# Changing a minibinder against the putative partition protein ParA

The target is the putative partition protein ParA from Gammaproteobacteria.

Target sequence: MNQIFIANPKGGCGKTTISTQIAGYYANLGYRVLLVDHDAQKSSSDWLASRPARCSSIQLRATTVETPVSDGEAEVVVHDMPAAWSLDHVADIIHAGDKVLVPVLSSPTDIKACLRFLMELYRSGIFEAGIRMGMVANRSREHTRYYKILIEFLERLESPLVANLRDTQNYVRAMDRGLTIFDLPESRVAADLAQWQPIFDWLDVAPPANPVHTAEALAV

Starting binder sequence: MSEEERERAMRELKKLVLEVGEAMDDEKSEEEAIKALSKVLEEEKESPSNDVTLVMQRVRDELDRRGGGDINIEVLKDLIDLFILKQRRSRQ

Predicted structure:
Amino acid sequence: MNQIFIANPKGGCGKTTISTQIAGYYANLGYRVLLVDHDAQKSSSDWLASRPARCSSIQLRATTVETPVSDGEAEVVVHDMPAAWSLDHVADIIHAGDKVLVPVLSSPTDIKACLRFLMELYRSGIFEAGIRMGMVANRSREHTRYYKILIEFLERLESPLVANLRDTQNYVRAMDRGLTIFDLPESRVAADLAQWQPIFDWLDVAPPANPVHTAEALAV
Amino acid sequence: MSEEERERAMRELKKLVLEVGEAMDDEKSEEEAIKALSKVLEEEKESPSNDVTLVMQRVRDELDRRGGGDINIEVLKDLIDLFILKQRRSRQ
């Protein structure tokens, strides 16, 4: 079982977008995927409710209670974490080998908020528990020399920038229909697909044991 | 901490302050970062510490004194705090 926690230091950083896209990606590859929506606003739940029945199946757990996921329940579990979460509340559900992805916007203010969050995670002992953390730059427009040097130092602290996702309407267009960019024709989203590959390389999820049916790409 | 580990940590601290400081889009913030590092290194020359995390703490404190509240200095302080946390946990 592979658990992926999507957490951010503040709202509006793309947590739900990243959660839904990861869930859709692995579902399209034939994994048994569970999406756990921890957010009181239930944005991931609403997205899944609008997902066409012909698309690859994703199971939903919409809860505010931090209940452990059973090993046989899914092969990939995506946790869409609330903005104001406590590591004490997830201590029973997060284990060695699990991964935390932190969506971050690229302004200095957003970076500072992200660093404060990373320090809270380090102080909690999450790093010593064998949990890996990585950042995803969301709605990235430009990479200054300052940003590139900062990322180099964070990589040495085992908090690498895993990927840069461009600012595009493709996510909104897909999500409004219960879709992901992985449900769209490749010709429409090729640049976006390329930007996601480093995320899936970093997640390094083993192939599914018993692949389930996969959906074909939808016309945009 | 071995002398090799201390030397490596000191090199990483200097690299962090100088490279991040240089890359800041603000010459004033870069000047303050260099001044903070230089002051602490001069003090270390006179009274060397055995624990590099104390040196890191002093650089962080001097940055706060010189430029606390500036977002670029605050990011640099947070990076140093992460280095301190990682150093302390690796020794436990």

All structures and effects described here are computed predictions, not measurements, and may not reflect real binding.

## Leu16→Met + Ala23→Gly

Predicted binding goes up with Leu16→Met + Ala23→Gly, relative to the starting binder. On the binder's first helix, Met16 rests against the target's Phe153, as leucine did. Ala23 lay against the target's Arg145, Tyr146 and Ile149, whereas glycine only grazes the last two. Binder Leu82 also gains contact with target Leu115. These contacts do not clearly explain the gain or assign it to either change. This design becomes the baseline, the best so far, on which further changes are made.

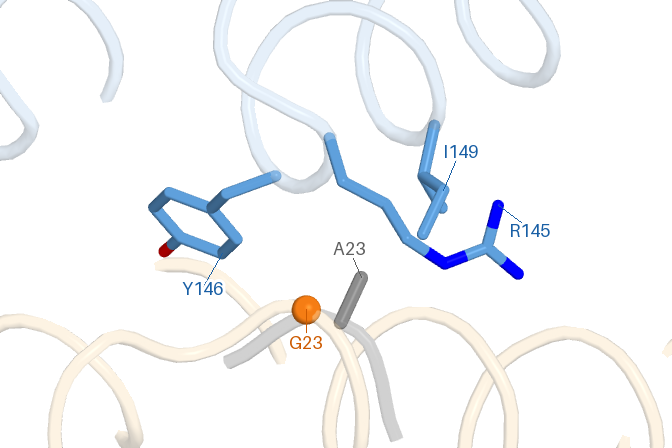
Ala23→Gly near Arg145, Tyr146 and Ile149, with the old side chain gray, the new one orange and target residues blue. Throughout, dashed lines are the polar contacts of just the one model drawn; the text goes by what most predictions agree on, which may be fewer bonds.

## Met16→Leu + Leu79→Ile

With Met16→Leu + Leu79→Ile, modelled binding comes out weaker than the baseline's. Met16 and Leu79, the latter on the binder's fourth helix, both touch the target's Phe153, but neither replacement holds a steady target contact. Binder Val20 also loses target Leu150. All these side chains are hydrophobic, so shape may be what matters. The baseline stands.

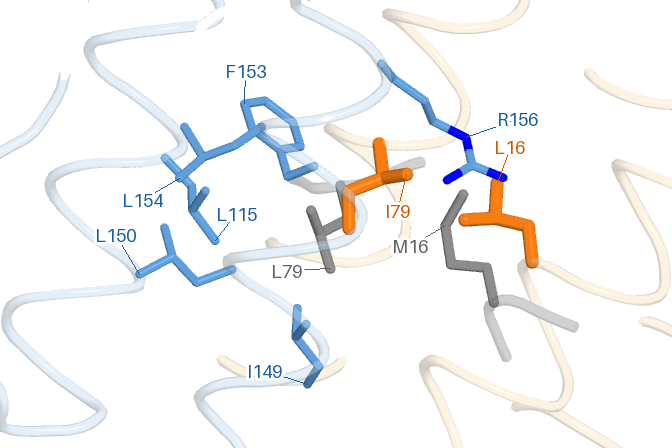
Leu79→Ile and Met16→Leu, with target residues including Leu150, Phe153 and Leu154.

## Asn72→Asp + Glu74→Asp

The Asn72→Asp + Glu74→Asp variant's predicted engagement with the target fades. On the fourth helix, Asn72 trades its hydrogen bond to the target's Tyr146 for a salt bridge from Asp72 to target Lys112. Glu74 was paired with that lysine, but the shorter Asp74 merely brushes target Arg116. Several hydrophobic contacts also disappear, and the new ion pair apparently cannot compensate. Neither change is kept.

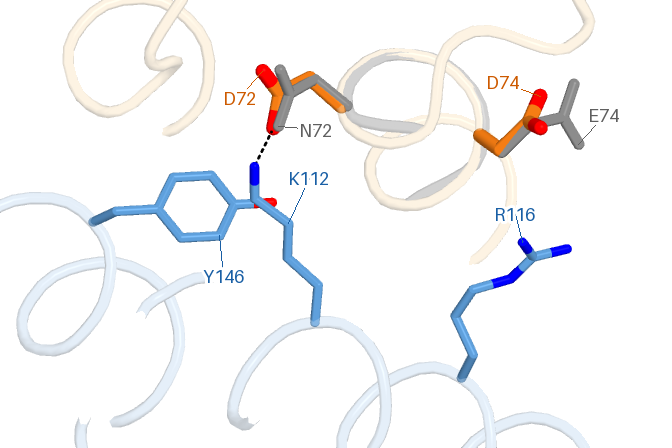
Asn72→Asp and Glu74→Asp near target Lys112, Arg116 and Tyr146, with the old binder laid onto the new pose.

## Glu22→Lys + Ile71→Asp

The Glu22→Lys + Ile71→Asp variant is predicted to bind less tightly than the baseline. Reversing the charge at binder position 22 removes a salt bridge to the target's Arg145. Ile71 covered the target's Pro108, Thr109 and Lys112, while Asp71 only pairs with Lys112. Binder Glu74 and Asp78 lose their own bridges to that lysine, suggesting that the added acid displaces existing partners. Both changes are dropped.

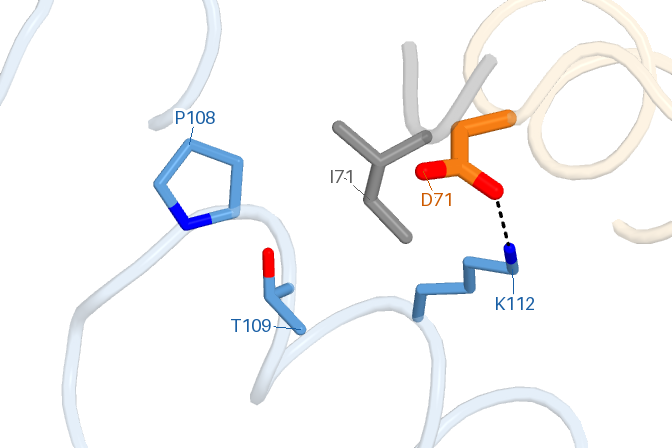
Ile71→Asp beside the target's Pro108, Thr109 and Lys112.

## Asp81→Glu + Arg89→Glu

In silico, Asp81→Glu + Arg89→Glu should lower affinity sharply. No reliable bound arrangement emerges, so the new contacts cannot be read. In the baseline, Asp81 only skims the target's Met119, while Arg89, late in the fourth helix, hydrogen-bonds to target Tyr122 and pairs with Glu128 and Glu158. Placing an acid beside those target acids is the likelier problem. The baseline is retained.

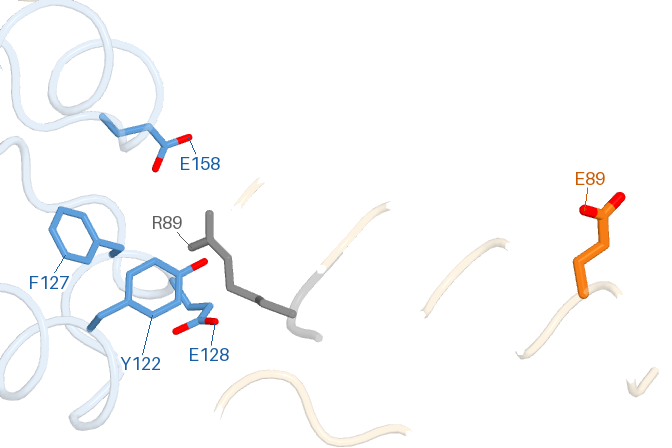
Arg89→Glu near target Tyr122, Glu128 and Glu158, with the variant laid onto the earlier design's pose.

## Val75→Leu + Asp81→Asn

Predicted binding goes down steeply with Val75→Leu + Asp81→Asn, and the binder's placement is again uncertain. Binder Val75 sits against the target's Lys112 and Leu150, where a larger leucine might not fit. However, both designs that alter Asp81 have fared badly, so that residue could matter more than its light contact suggests. Neither change is carried forward.

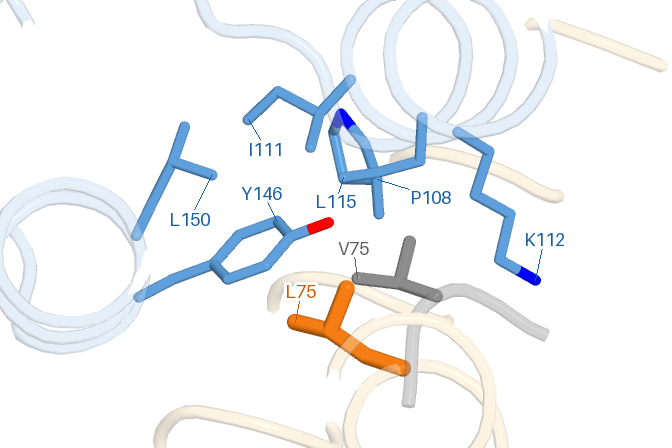
Val75→Leu among target residues including Lys112, Leu115 and Leu150.

## Gly23→Phe + Arg89→Lys

With Gly23→Phe + Arg89→Lys, computed binding comes out weaker than the baseline's. Phe23 reaches the target's Ile149, but binder Glu19 loses that residue and Val20 loses target Tyr146 and Leu150. The ring may be propping the first helix away. Lys89 makes only glancing contact with target Tyr122 and Glu128, without arginine's salt bridges. The baseline stays.

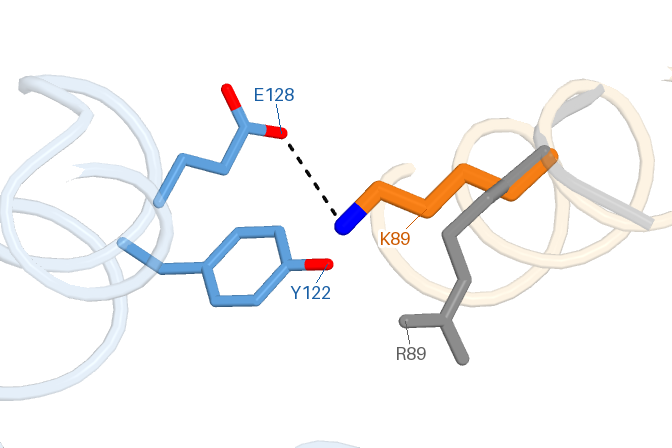
Arg89→Lys near target Tyr122 and Glu128, with the old binder laid onto the new pose.

## Ile71→Trp + Arg89→Lys

The Ile71→Trp + Arg89→Lys variant's modelled hold on the target weakens. Trp71 keeps the target's Pro108 and Lys112 and exchanges Thr109 for Tyr146, while binder Glu74 loses Lys112, perhaps displaced by the bulky ring. Lys89 hydrogen-bonds to the backbone of target Phe127 and touches Glu128, but forms no salt bridge. Both changes are set aside.

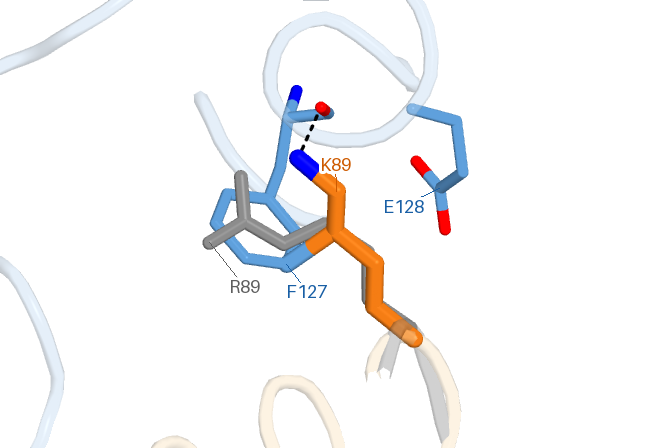
Arg89→Lys near target Phe127 and Glu128, with the old binder laid onto the new pose.

## Lys15→Arg

The Lys15→Arg variant is predicted to bind about as tightly as the baseline. Either side chain on the first helix lies against the target's Phe153 and puts a positive charge near the target's Arg156. The chemistry is essentially preserved, including the likely repulsion. Lys15 stays in the baseline.

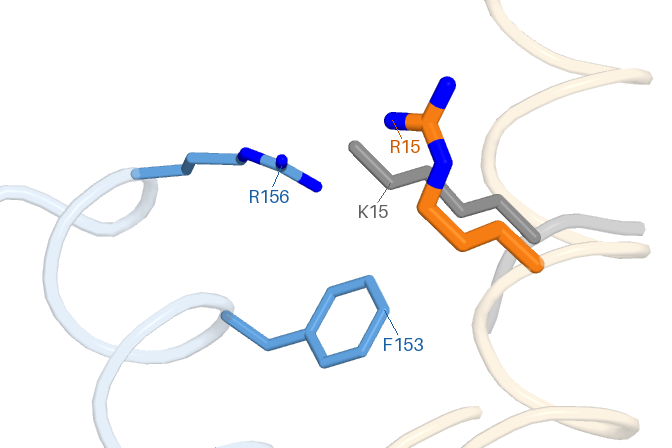
Lys15→Arg beside the target's Phe153 and Arg156.

## Arg89→Lys

In silico, Arg89→Lys alone should leave affinity about unchanged. Lysine keeps contact with the target's Tyr122 and the salt bridge to Glu128, giving up the hydrogen bond and the bridge to Glu158. A positive charge seems sufficient here, which points to binder Phe23 and Trp71 as the likelier liabilities in the earlier pairs. Arg89 is retained.

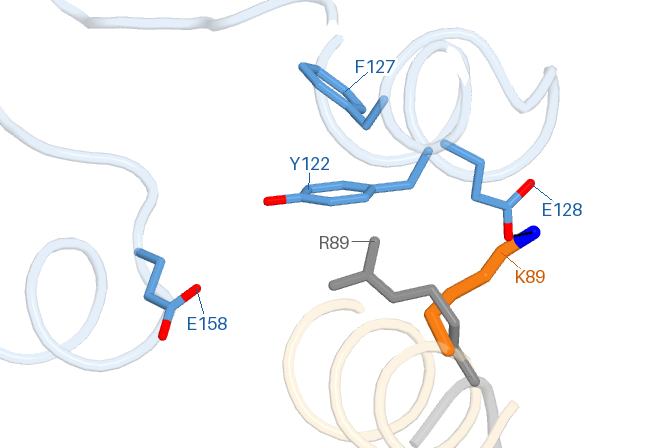
Arg89→Lys with the target's Tyr122, Phe127, Glu128 and Glu158.

## Asn72→Tyr + Glu74→Leu

Expected binding falls greatly with Asn72→Tyr + Glu74→Leu. The complex is too uncertain to show new contacts. The changes remove the side chains that hydrogen-bond to the target's Tyr146 and pair with its Lys112. Bulky or nonpolar replacements may suit this partly charged patch poorly, though their effects cannot be separated. The baseline holds.

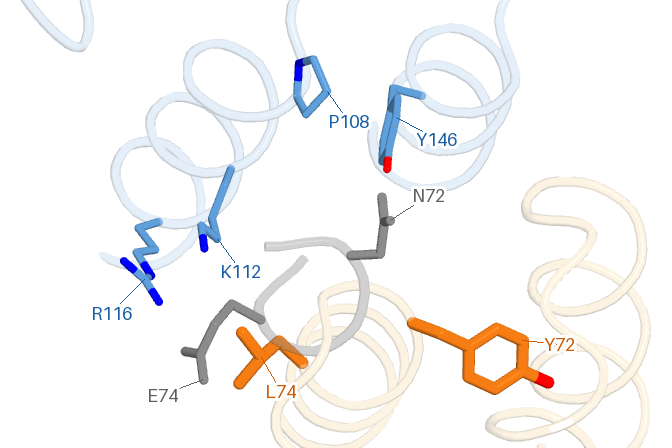
Glu74→Leu and Asn72→Tyr near the target's Pro108, Lys112, Arg116 and Tyr146.

## Phe83→Tyr

With Phe83→Tyr, predicted binding comes out about equal to the baseline's. Both rings, on the fourth helix, meet the target's Phe153 and Leu157. The added hydroxyl appears to be tolerated but finds no hydrogen-bond partner on the target. Phe83 stays.

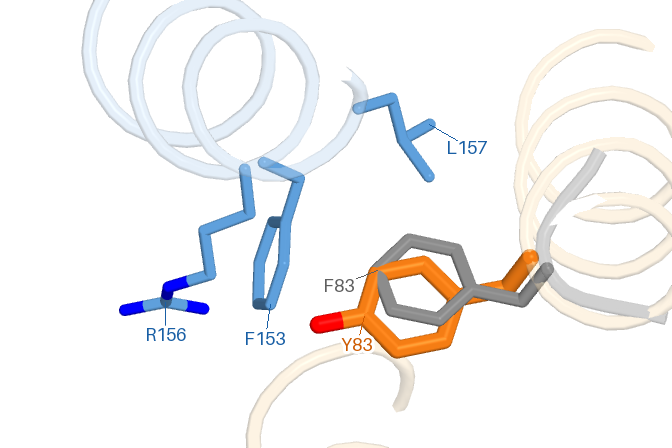
Phe83→Tyr beside the target's Phe153, Arg156 and Leu157.

## Lys15→Glu + Asp78→Leu

The Lys15→Glu + Asp78→Leu variant's predicted engagement drops markedly. Leu78 preserves contact with the target's Leu115 and Met119 but cannot make aspartate's salt bridge to Lys112. The binder shifts, Glu15 finds no steady partner, and binder Met16 and Val20 lose target Phe153 and Tyr146, respectively. Losing a charged anchor on the fourth helix may unsettle the first as well. This pair is not kept.

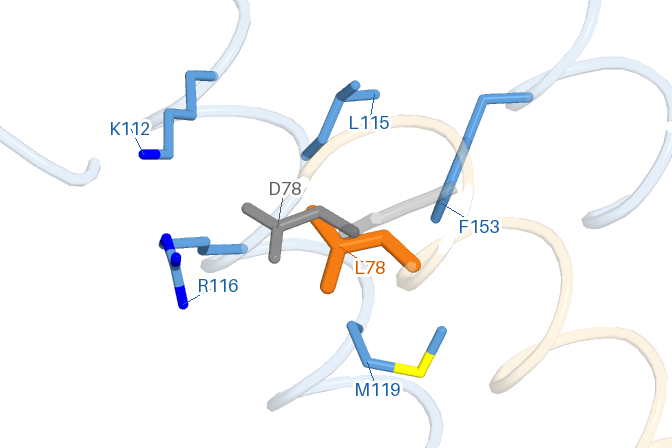
Asp78→Leu among target residues including Lys112, Leu115, Arg116 and Met119.

## Val75→Thr

The Val75→Thr variant is modelled to bind less tightly than the baseline. Threonine is close to valine in size but replaces a methyl with a hydroxyl. It keeps the target's Leu150 and loses Lys112, and new contacts from binder Glu74 and Asp78 to target Arg116 do not make up the difference. This single change suggests that position 75 prefers a nonpolar side chain. Valine remains.

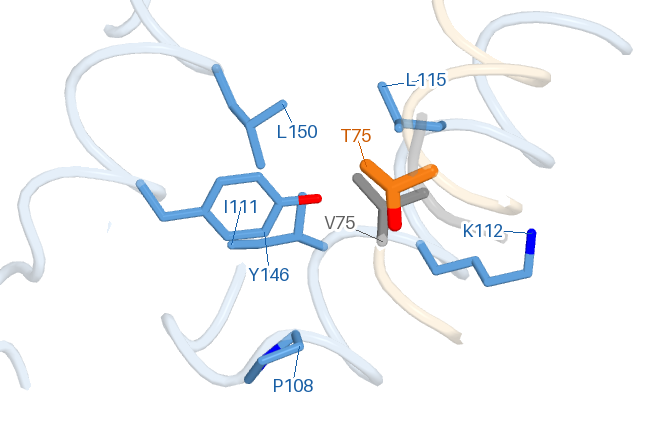
Val75→Thr among target residues including Lys112, Leu115 and Leu150.

## Glu12→Phe + Lys15→Glu

In silico, Glu12→Phe + Lys15→Glu should raise affinity greatly. Binder Glu12 formed a salt bridge with the target's Arg156. Phe12 instead spreads across target Phe153, Arg156 and Leu157, while Glu15 takes over the bridge and still touches Phe153. Binder Leu79 also gains target Leu154.

The changes plausibly cooperate, with one covering hydrophobic surface and the other turning repulsion into attraction, but neither is tested alone. Glu15's presence here also makes Leu78 the stronger suspect in their earlier pairing. This design becomes the baseline.

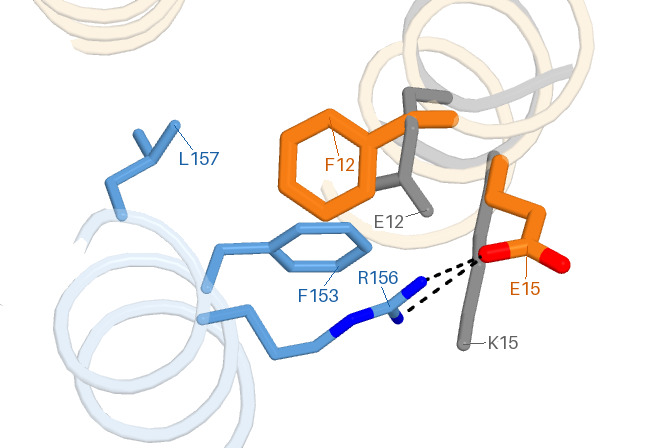
Glu12→Phe and Lys15→Glu beside the target's Phe153, Arg156 and Leu157.

## Asn72→Gln

Predicted binding goes up with Asn72→Gln. In the current baseline, Asn72 simply rests against the target's Tyr146. Gln72 keeps that contact and adds a hydrogen bond to the tyrosine through its own backbone, while binder Asp78 gains a salt bridge to target Arg116. The longer amide may therefore help indirectly, by adjusting how the fourth helix sits. Gln72 joins the baseline.

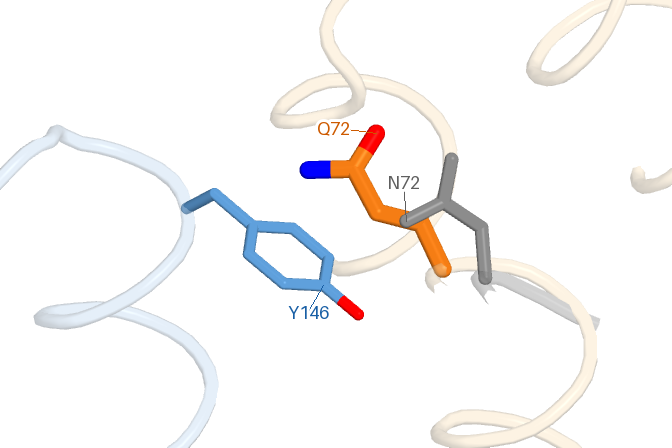
Asn72→Gln beside the target's Tyr146.

## Glu15→Trp + Lys86→Thr

With Glu15→Trp + Lys86→Thr, computed binding comes out far weaker than the baseline's. Trp15 abandons the target's Phe153 and Arg156 for Lys148, Ile149 and Glu152. On the fourth helix, Thr86 still touches target Tyr122 and Leu157, but lacks lysine's salt bridge to Glu158 and hydrogen bond to the Leu157 backbone. The binder shifts and its Phe12 loses Leu157, suggesting that these charge pairs help hold it in position. Neither change is kept.

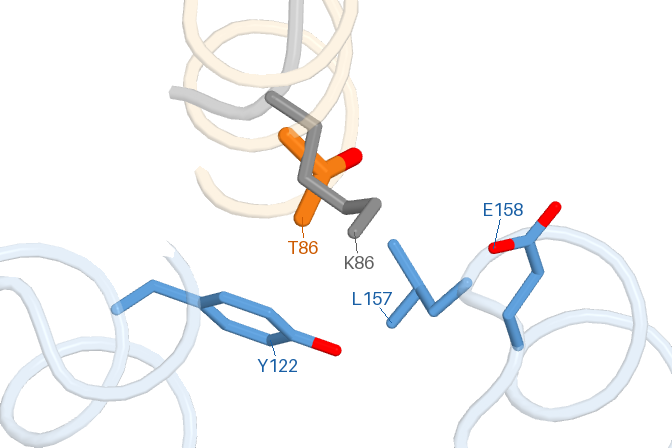
Lys86→Thr near the target's Tyr122, Leu157 and Glu158.

## Glu74→Phe + Leu82→Met

The Glu74→Phe + Leu82→Met variant's predicted engagement falls off sharply. Both replacements keep their predecessors' partners: the target's Lys112 for position 74, and Met119 and Leu157 for position 82. Nearby, however, binder Gln72 loses its hydrogen bond, Val75 loses target Lys112, and Asp78 loses target Leu115. The fourth helix may sit less snugly, but the contacts do not fully explain so large a drop. The baseline stands.

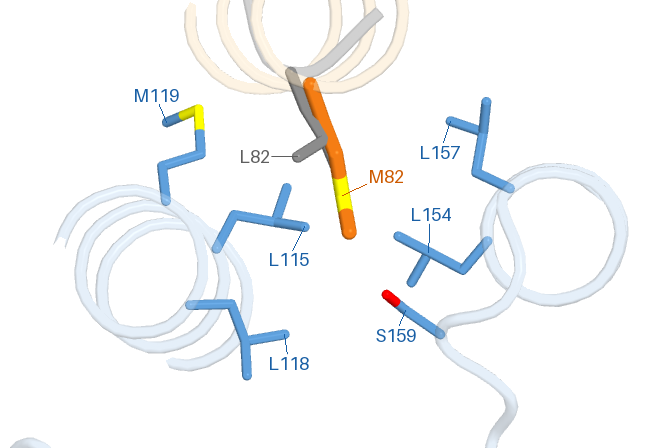
Leu82→Met among target residues including Leu115, Met119, Leu154 and Leu157.

## The resulting design and what the target wants

The best design overall carries Glu12→Phe + Lys15→Glu + Leu16→Met + Ala23→Gly + Asn72→Gln. Its interface is confidently modelled, and it is predicted to bind far better than the starting binder.

Final binder sequence: MSEEERERAMRFLKEMVLEVGEGMDDEKSEEEAIKALSKVLEEEKESPSNDVTLVMQRVRDELDRRGGGDIQIEVLKDLIDLFILKQRRSRQ

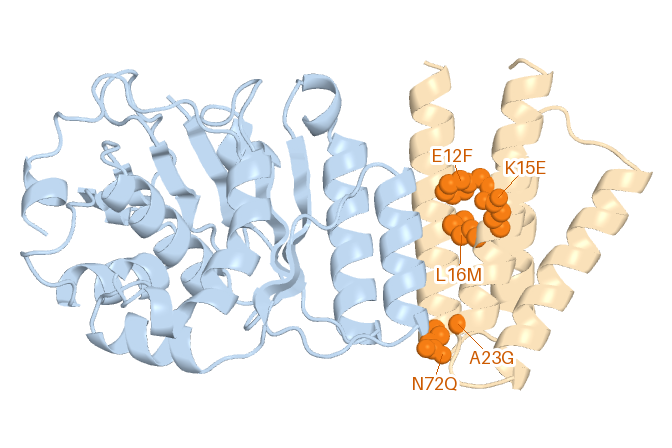
The whole final complex, with the target pale blue, the binder pale orange and side chains that differ from the start as orange spheres.

The predictions favor a hydrophobic center held by the binder's first and fourth helices. On the first, Phe12, Met16 and Val20 gather around the target's Phe153, with a small residue at 23. On the fourth, Ile71 covers target Pro108 and Thr109, and a compact, nonpolar Val75 meets Lys112 and Leu150. Binder Leu79, Leu82 and Leu85 line the surface formed by target Met119, Leu154 and Leu157, and position 83 accepts phenylalanine or tyrosine.

Around this center, the predictions favor complementary charges. Binder Glu15 faces target Arg156, Glu22 faces Arg145, and Asp78 faces Lys112 and Arg116. Binder Lys86 pairs with target Glu158, and either arginine or lysine at 89 pairs with Glu128. Glutamine is preferred at binder position 72, beside target Tyr146.

The predictions argue against a polar residue at 75 and, less firmly because the changes came in pairs, against bulky rings at 23 or 71, reversed charges at 22 or 89, and removing the charges at 15, 78 or 86. Glu74 and Asp81 are also best left alone, since every design that replaces either is predicted to bind more weakly.